# Tuning an antibody against a histidine triad protein

A phenylalanine in a loop, flanked by polar and charged helix residues, marks our site on the histidine triad (HIT) protein from Psychromonas. The binder is an antibody Fv. All structures and binding effects here are computed predictions, not measurements.

Target sequence: MSIELDQNLQKDCYKLAESEDYLWLLLNNRYFLWMIIVPNTAQTELYRLTEQEQQKLTQQSNMISEFITQNFACDKLNVASIGNIVAQIHLHIIARTTTDLCWPGVVWGTEHKAPYPIDAVLEIQTKLQQFCLDKNITGYHFSAPEIKAVQ

Starting design: VH: QVQLQQSGPRLVRPSQTLSLTCAISGDSVSSSTSAWSWIRQSPSRGLEWLGRTFYIEQWKDDYAVSVKSRITVNPDTSRNQFTLQLNSVTPEDTALYYCARSSGLYPPNPYYFDYWGQGTLVTVSS VL: QSALTQPASVSGSPGQSITISCTGTSSEVERLYPASWYQQHPDKAPKVLLYEVSKRPSGVSSRFSGSKSGNTASLTISGLQAEDQADYHCSSYAGGGRYVFGGGTKLTVL

Folding the sequences together gives this model.
Amino acid sequence: MSIELDQNLQKDCYKLAESEDYLWLLLNNRYFLWMIIVPNTAQTELYRLTEQEQQKLTQQSNMISEFITQNFACDKLNVASIGNIVAQIHLHIIARTTTDLCWPGVVWGTEHKAPYPIDAVLEIQTKLQQFCLDKNITGYHFSAPEIKAVQ
Amino acid sequence: QVQLQQSGPRLVRPSQTLSLTCAISGDSVSSSTSAWSWIRQSPSRGLEWLGRTFYIEQWKDDYAVSVKSRITVNPDTSRNQFTLQLNSVTPEDTALYYCARSSGLYPPNPYYFDYWGQGTLVTVSS
Amino acid sequence: QSALTQPASVSGSPGQSITISCTGTSSEVERLYPASWYQQHPDKAPKVLLYEVSKRPSGVSSRFSGSKSGNTASLTISGLQAEDQADYHCSSYAGGGRYVFGGGTKLTVL
Repeated sequence: MSIELDQNLQKDCYKLAESEDYLWLLLNNRYFLWMIIVPNTAQTELYRLTEQEQQKLTQQSNMISEFITQNFACDKLNVASIGNIVAQIHLHIIARTTTDLCWPGVVWGTEHKAPYPIDAVLEIQTKLQQFCLDKNITGYHFSAPEIKAVQ
Repeated sequence: QVQLQQSGPRLVRPSQTLSLTCAISGDSVSSSTSAWSWIRQSPSRGLEWLGRTFYIEQWKDDYAVSVKSRITVNPDTSRNQFTLQLNSVTPEDTALYYCARSSGLYPPNPYYFDYWGQGTLVTVSS
Repeated sequence: QSALTQPASVSGSPGQSITISCTGTSSEVERLYPASWYQQHPDKAPKVLLYEVSKRPSGVSSRFSGSKSGNTASLTISGLQAEDQADYHCSSYAGGGRYVFGGGTKLTVL
């Protein structure tokens, strides 16, 4: 079963894992550990989710936040939803460091872009899969990412 | 293979500036995948990371809080080396100084030092 | 005080297994990133044994293994040999682009 994904997210991101209800993405910009959670819903605004769906999405945010902070250098997380171009609900979780290229500003609209080498994407995906095993998180399918850019 | 060769004086007077150089072979000081650190070791403090410099579209540096007001780590791309300057030294700065490389600058960020220089024992004494 | 605590010394006999711990403070649990371990023989520079908790660089014996539970990382040396007698240091990212080392552990092989 596949969650329907906005074409801009599909173009710009690697799919790391998918469950029945959530898709975990990595934005294809090697300068940032920038993950995106996409719930399987037709709703386009967070407040229109049921209370149970909102609670589960928060649990997803906490889970991905823990993965990031345990496996990567992270001085601060930025968590946001911005739907001006992509109306599909998607929650950004971004590791920030005091030495990253945008600190202390926001990463939205950054001119600092470079594609991930595919080996780096695979390494991040492997860490996420191991994190799920360590935490007894089940129901996620990890498939080989589609090639996005010349490395 | 990467090799780091240190040079610099072994005796420095209190209040003066300690300067050490680390020459790099087998990699570039401006490599977008590597960071270049100074680490010192003394019996009382053990290993102590002091600071680093690295290049991702621009030069960046990070310094330990304990020395932040006195330290500079400078790259030199023309000579493929980097230097430590530690101002206003006291006898407490007496230590064995190492330069080191860390790899994996992009996510995941570097977490380990895979190549080390040979070490330079610096004594701060009148 | 160091953000990483190691025992000052450990000892073992040839053929035994020993474990060296490296513990972050509770206030730094989310900052105890994948631990790295270094072996240092007298008058030599440190040499990386493990990175990202348990990964071994090429050329490091499989007798060296690592694990992490909560804010404690562990280095285990199995099949202890005389040449394992050395100092062992852990390290971690400490936020703000900074790194810290533990105080070091002297391993004596009896």

Numbering is sequential along each chain, not by an antibody scheme. Binder residues are marked heavy or light; all others belong to the target.

## Trial 1

Light K55 forms a salt bridge with target E123 near the like-charged K127, while light G97 grazes D75 and T98. Do light K55Q and light G97Y weaken or strengthen the binder's grip?

They greatly weaken the predicted grip, leaving no reliable pose. Lost charge pairing or crowding by tyrosine could be responsible. The start remains the working design.

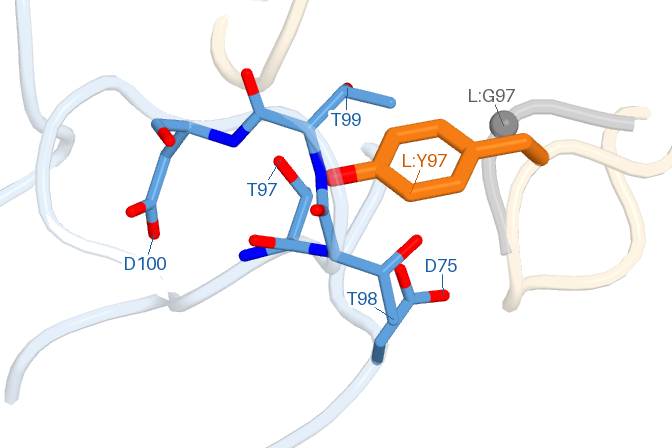
Light G97Y is overlaid on the earlier pose near target D75 and T98, with the old side chain gray, the new orange and target residues blue. The close-ups each come from a single predicted structure, whose polar contacts are dashed; the text goes by what most predictions agree on, which may be fewer bonds.

## Trial 2

Heavy Y106 rests against target R30 and Y31, heavy P107 meets L33, and the backbone of light G96 hydrogen-bonds to D75. With heavy Y106A, heavy P107G and light G96Y, would binding get stronger?

No, it is predicted to weaken, and the pose becomes uncertain. Trimming CDR-H3 may cost both packing and rigidity.

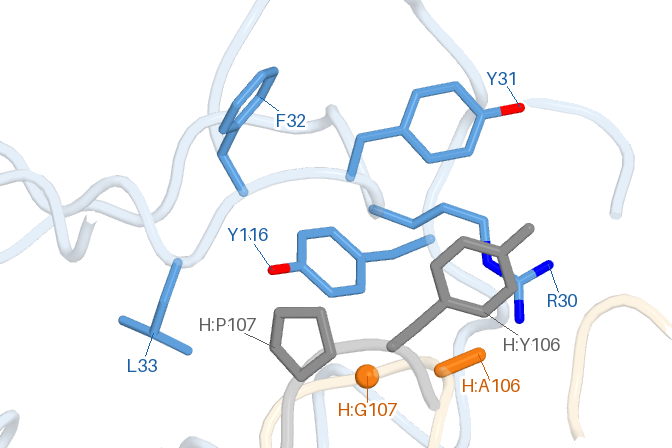
Heavy Y106A and P107G are overlaid on the earlier pose beside target R30, Y31 and L33.

## Trial 3

Heavy E57 hydrogen-bonds to target Y31 and H112, heavy Q58 touches L101, and light Y93 contacts A73 and hydrogen-bonds to D75. Do heavy E57R, heavy Q58E and light Y93L weaken or strengthen the association?

They weaken it sharply in the model, with no dependable pose. Arginine probably cannot replace glutamate as a hydrogen-bond acceptor, though the other edits may contribute.

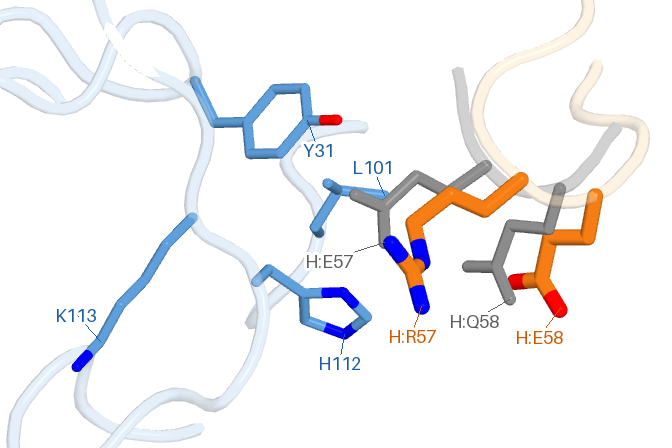
Heavy E57R and Q58E are overlaid on the earlier pose near target Y31, L101 and H112.

## Trial 4

Heavy E57 bonds to target Y31 and H112, light Y33 lies against F72 and A73, and light G95 brushes D75. Is combining heavy E57T, light Y33W and light G95A an upgrade?

No, it is a large predicted downgrade, without a trustworthy pose. Threonine may fall short of glutamate's partners, or tryptophan may be too bulky.

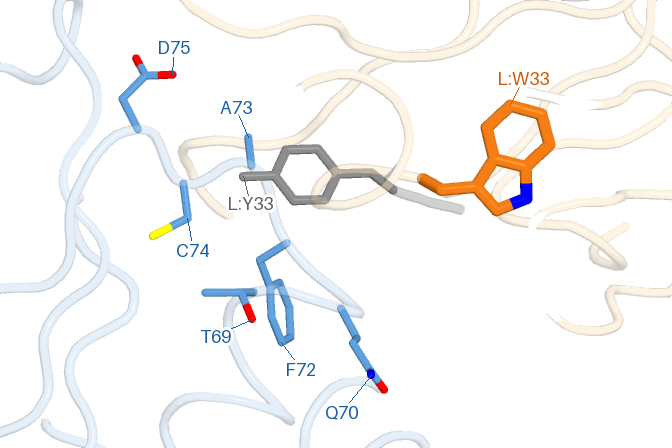
Light Y33W is shown beside target Q70, F72 and A73.

## Trial 5

Heavy Y106 contacts target R30 and Y31, heavy P108 meets F72 and E123, and light Y93 engages A73 and D75. Which binds more strongly, the working design or a variant with heavy Y106W, heavy P108L and light Y93R?

Neither; they are predicted to be about equivalent, so the working design stays. Heavy W106 keeps Y31, heavy L108 reaches F72, A120 and I124, and light R93 keeps A73 but loses the D75 bond. New hydrophobic packing may offset the losses.

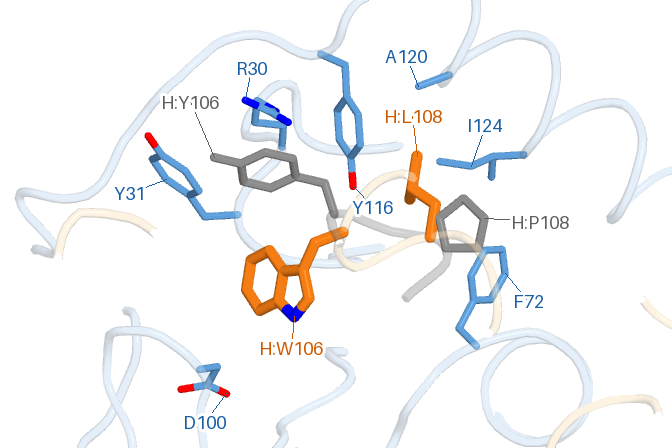
Heavy Y106W and P108L appear with target Y31, F72, A120 and I124.

## Trial 6

Light R31 has no lasting contact, light P34 skims target Q70 and N71, and light G96 bonds to D75 through its backbone. Would light R31N, P34F and G96K mature affinity?

Yes, predicted affinity improves, and this becomes the working design. Light F34 settles against N71 and F72, and light K96 keeps the backbone bond. Light Y33 gains Q70, while light Y93 loses its D75 bond. The added aromatic surface plausibly helps, but no edit is tested alone.

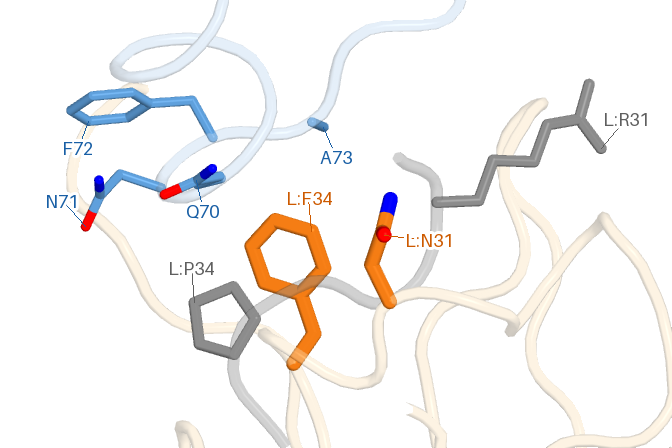
Light P34F and R31N are shown with target Q70, N71 and F72.

## Trial 7

Heavy Y106 leans on target R30 and Y31, heavy P108 now meets A120 and E123, and light K96 bonds to D75. Do heavy Y106V, heavy P108L and light K96L loosen or tighten the grip?

They loosen the modelled grip considerably. Light L96 keeps the backbone bond, but heavy V106 loses steady contact, heavy L108 only grazes F72, and light K55 loses its salt bridge. Poorer CDR-H3 packing is a likely cause.

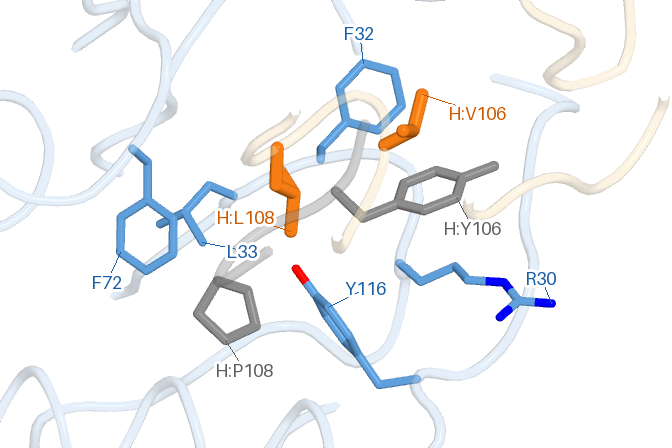
Heavy Y106V and P108L appear near target R30 and F72, with the old binder overlaid on the new pose.

## Trial 8

Light Y33 rests on target Q70, and light F34 on N71 and F72. If the binder carried light Y33G and F34Y, would binding get stronger?

No, it is predicted to become much weaker. Light Y34 keeps its packing and adds hydrogen bonds to the backbone of F72 and A73, but light G33 hardly reaches Q70. Glycine may loosen the loop by more than those bonds repay.

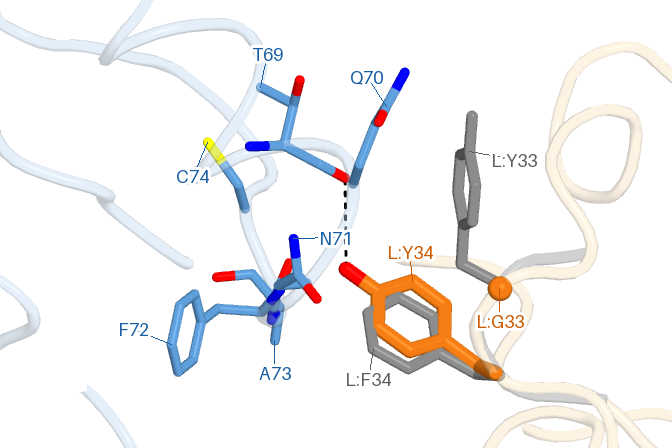
Light Y33G and F34Y are shown with target Q70, N71, F72 and A73.

## Trial 9

Heavy Y106 contacts target R30 and Y31, heavy P107 began against L33, and light Y33 touches Q70. Do heavy Y106N, heavy P107E and light Y33H weaken or strengthen the association?

They greatly weaken the computed association, and no convincing pose emerges. Polar and charged replacements in CDR-H3 may suit this partly hydrophobic patch poorly.

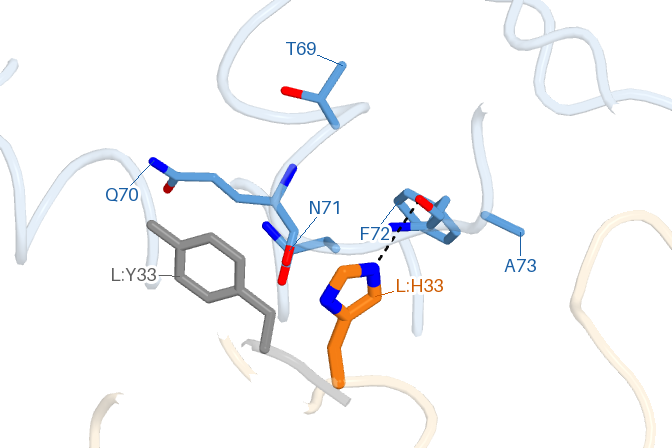
Light Y33H is shown near target Q70 and N71.

## Trial 10

Heavy E57 bonds to target Y31 and H112 and touches L101, while heavy P108 meets A120 and E123. Is heavy E57R with heavy P108L an upgrade?

No, it is a steep predicted downgrade with an unresolved pose. The same leucine was tolerated in trial 5, whereas every variant replacing heavy E57 fares badly, so suspicion falls on losing the glutamate.

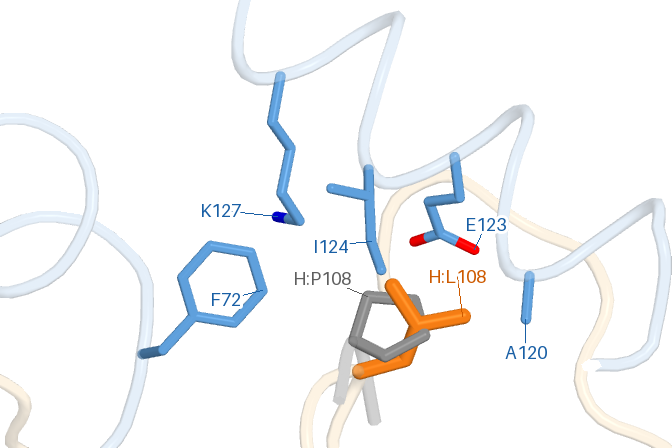
Heavy P108L appears among target F72, A120 and E123.

## Trial 11

Heavy S32, in CDR-H1, makes no stable contact, and light Y33 lies on target Q70. Rank heavy S32D plus light Y33N against the working design: which binds more strongly?

The variant is predicted to, and becomes the working design. Heavy D32 forms a salt bridge with R30, and light N33 hydrogen-bonds to the Q70 backbone. Heavy N109 gains bonds to E123 and K127, and heavy P107 reaches I124. Together these seem to outweigh light F34 leaving F72 and light K55 losing its bridge.

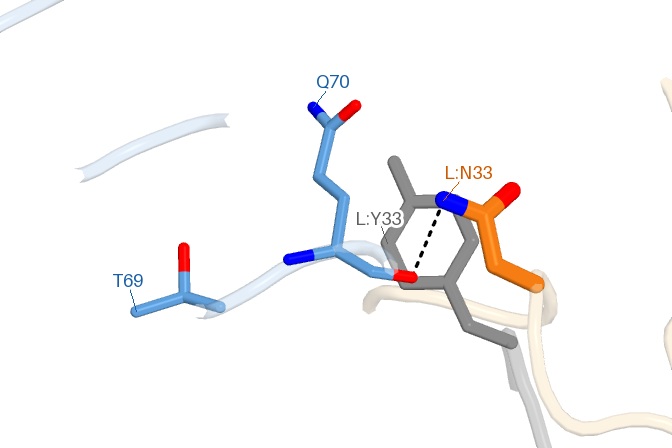
Light Y33N is shown beside target T69 and Q70.

## Trial 12

Heavy Y106 sits against target R30 and Y31, and light E52 pairs with K127. Would heavy Y106F and light E52Y count as affinity maturation?

No, they erode predicted affinity. Heavy F106 keeps its partners, but light Y52 merely lies against K127, which also loses its bond to heavy N109. That lysine probably prefers an acidic partner.

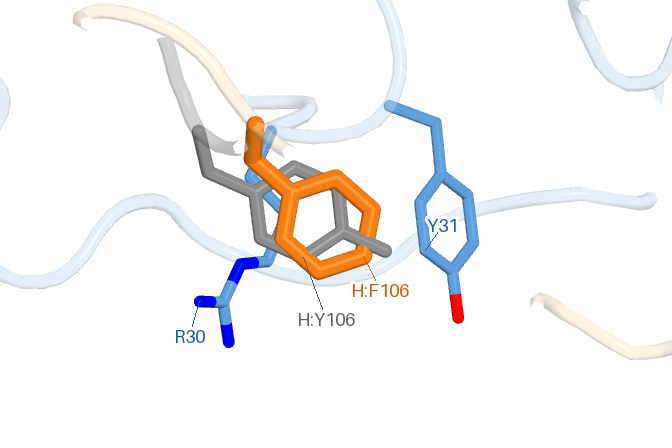
Heavy Y106F is shown with target R30 and Y31.

## Trial 13

Heavy D32 pairs with target R30, light K96 both touches and bonds to D75, and light R98 has no regular partner. Do heavy D32S, light K96G and light R98K weaken or strengthen the grip?

They weaken the predicted grip. The backbone bond survives and light K98 stays unengaged, but the R30 bridge and D75 packing vanish, suggesting that one or both matter.

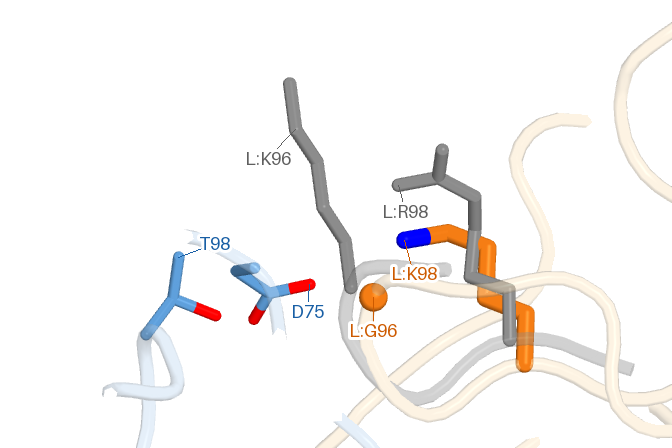
Light K96G and R98K appear with target D75 and T98.

## Trial 14

Heavy Y106 contacts target R30 and Y31, and light N33 bonds to the Q70 backbone. With heavy Y106A and light N33L, would binding get stronger?

No, it is expected to weaken. Heavy A106 only brushes R30, and light L33 trades the hydrogen bond for contact with N71. Heavy P108 loses target L33 and its backbone bond to A73. A less settled CDR-H3 may outweigh the contacts gained by light F34 and K55.

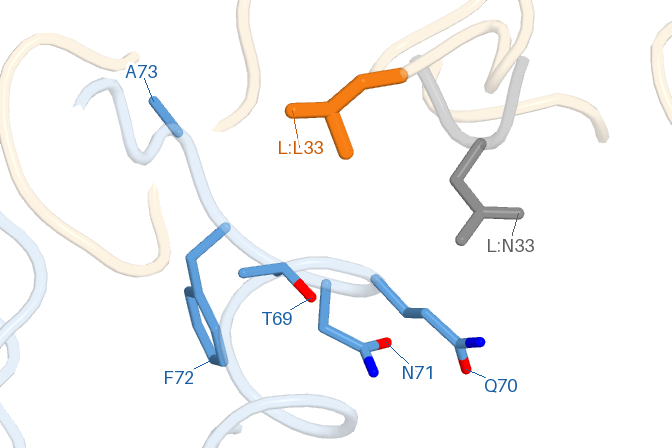
Light N33L appears near target Q70 and N71, with the old binder overlaid on the new pose.

## Trial 15

Heavy Q58 touches target L101, heavy P108 meets L33 and F72 and bonds backbone to backbone with A73, and light G95 skims D75. Do heavy Q58E, heavy P108A and light G95S weaken or strengthen the association?

They strengthen the predicted association and are kept. Heavy A108 preserves proline's contacts, while heavy E58 and light S95 only graze L101 and D75. Heavy Y106 moves from R30 and Y31 to F72, and heavy L105 gains D119 and A120. Removing proline may let CDR-H3 resettle, though that edit is not isolated.

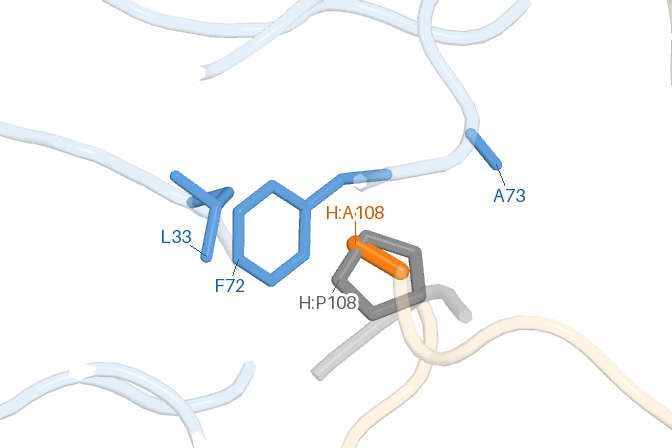
Heavy P108A is shown with target L33, F72 and A73.

## What this target wants

The trial 15 design is the best overall, predicted to bind far better than the start. It carries heavy S32D, Q58E and P108A, and light R31N, Y33N, P34F, G95S and G96K.

Final design: VH: QVQLQQSGPRLVRPSQTLSLTCAISGDSVSSDTSAWSWIRQSPSRGLEWLGRTFYIEEWKDDYAVSVKSRITVNPDTSRNQFTLQLNSVTPEDTALYYCARSSGLYPANPYYFDYWGQGTLVTVSS VL: QSALTQPASVSGSPGQSITISCTGTSSEVENLNFASWYQQHPDKAPKVLLYEVSKRPSGVSSRFSGSKSGNTASLTISGLQAEDQADYHCSSYASKGRYVFGGGTKLTVL

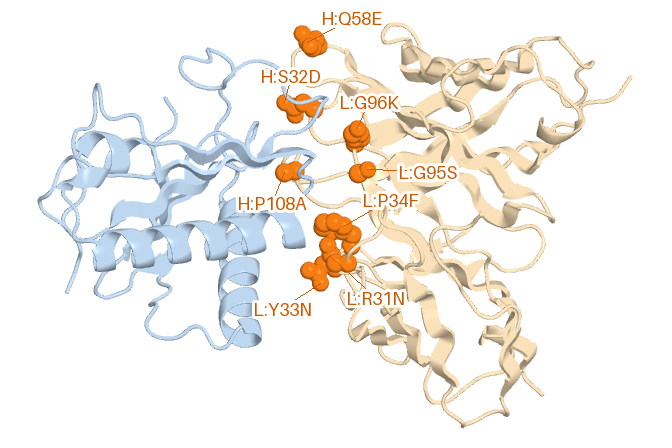
The final complex shows the target pale blue and the binder pale orange, with side chains changed from the start as orange spheres.

The predictions favor hydrophobic packing around target F72. Heavy Y106 covers F72, Y116, A120 and I124, supported by heavy L105 and light F34. Small heavy A108 maintains the backbone bond to A73, and heavy P107 lies against R30 and Y31.

Around that patch they favor matched polar partners: heavy E57 for Y31 and H112, heavy D32 for R30, light E52 for K127, light K55 for E123, light N33 for the Q70 backbone, and the backbone of light K96 for D75.

They argue against replacing heavy E57, shrinking heavy Y106 to a nonaromatic residue, removing the charge of light E52, or putting glycine at light position 33. Because the edits come in groups, each of these preferences remains an inference.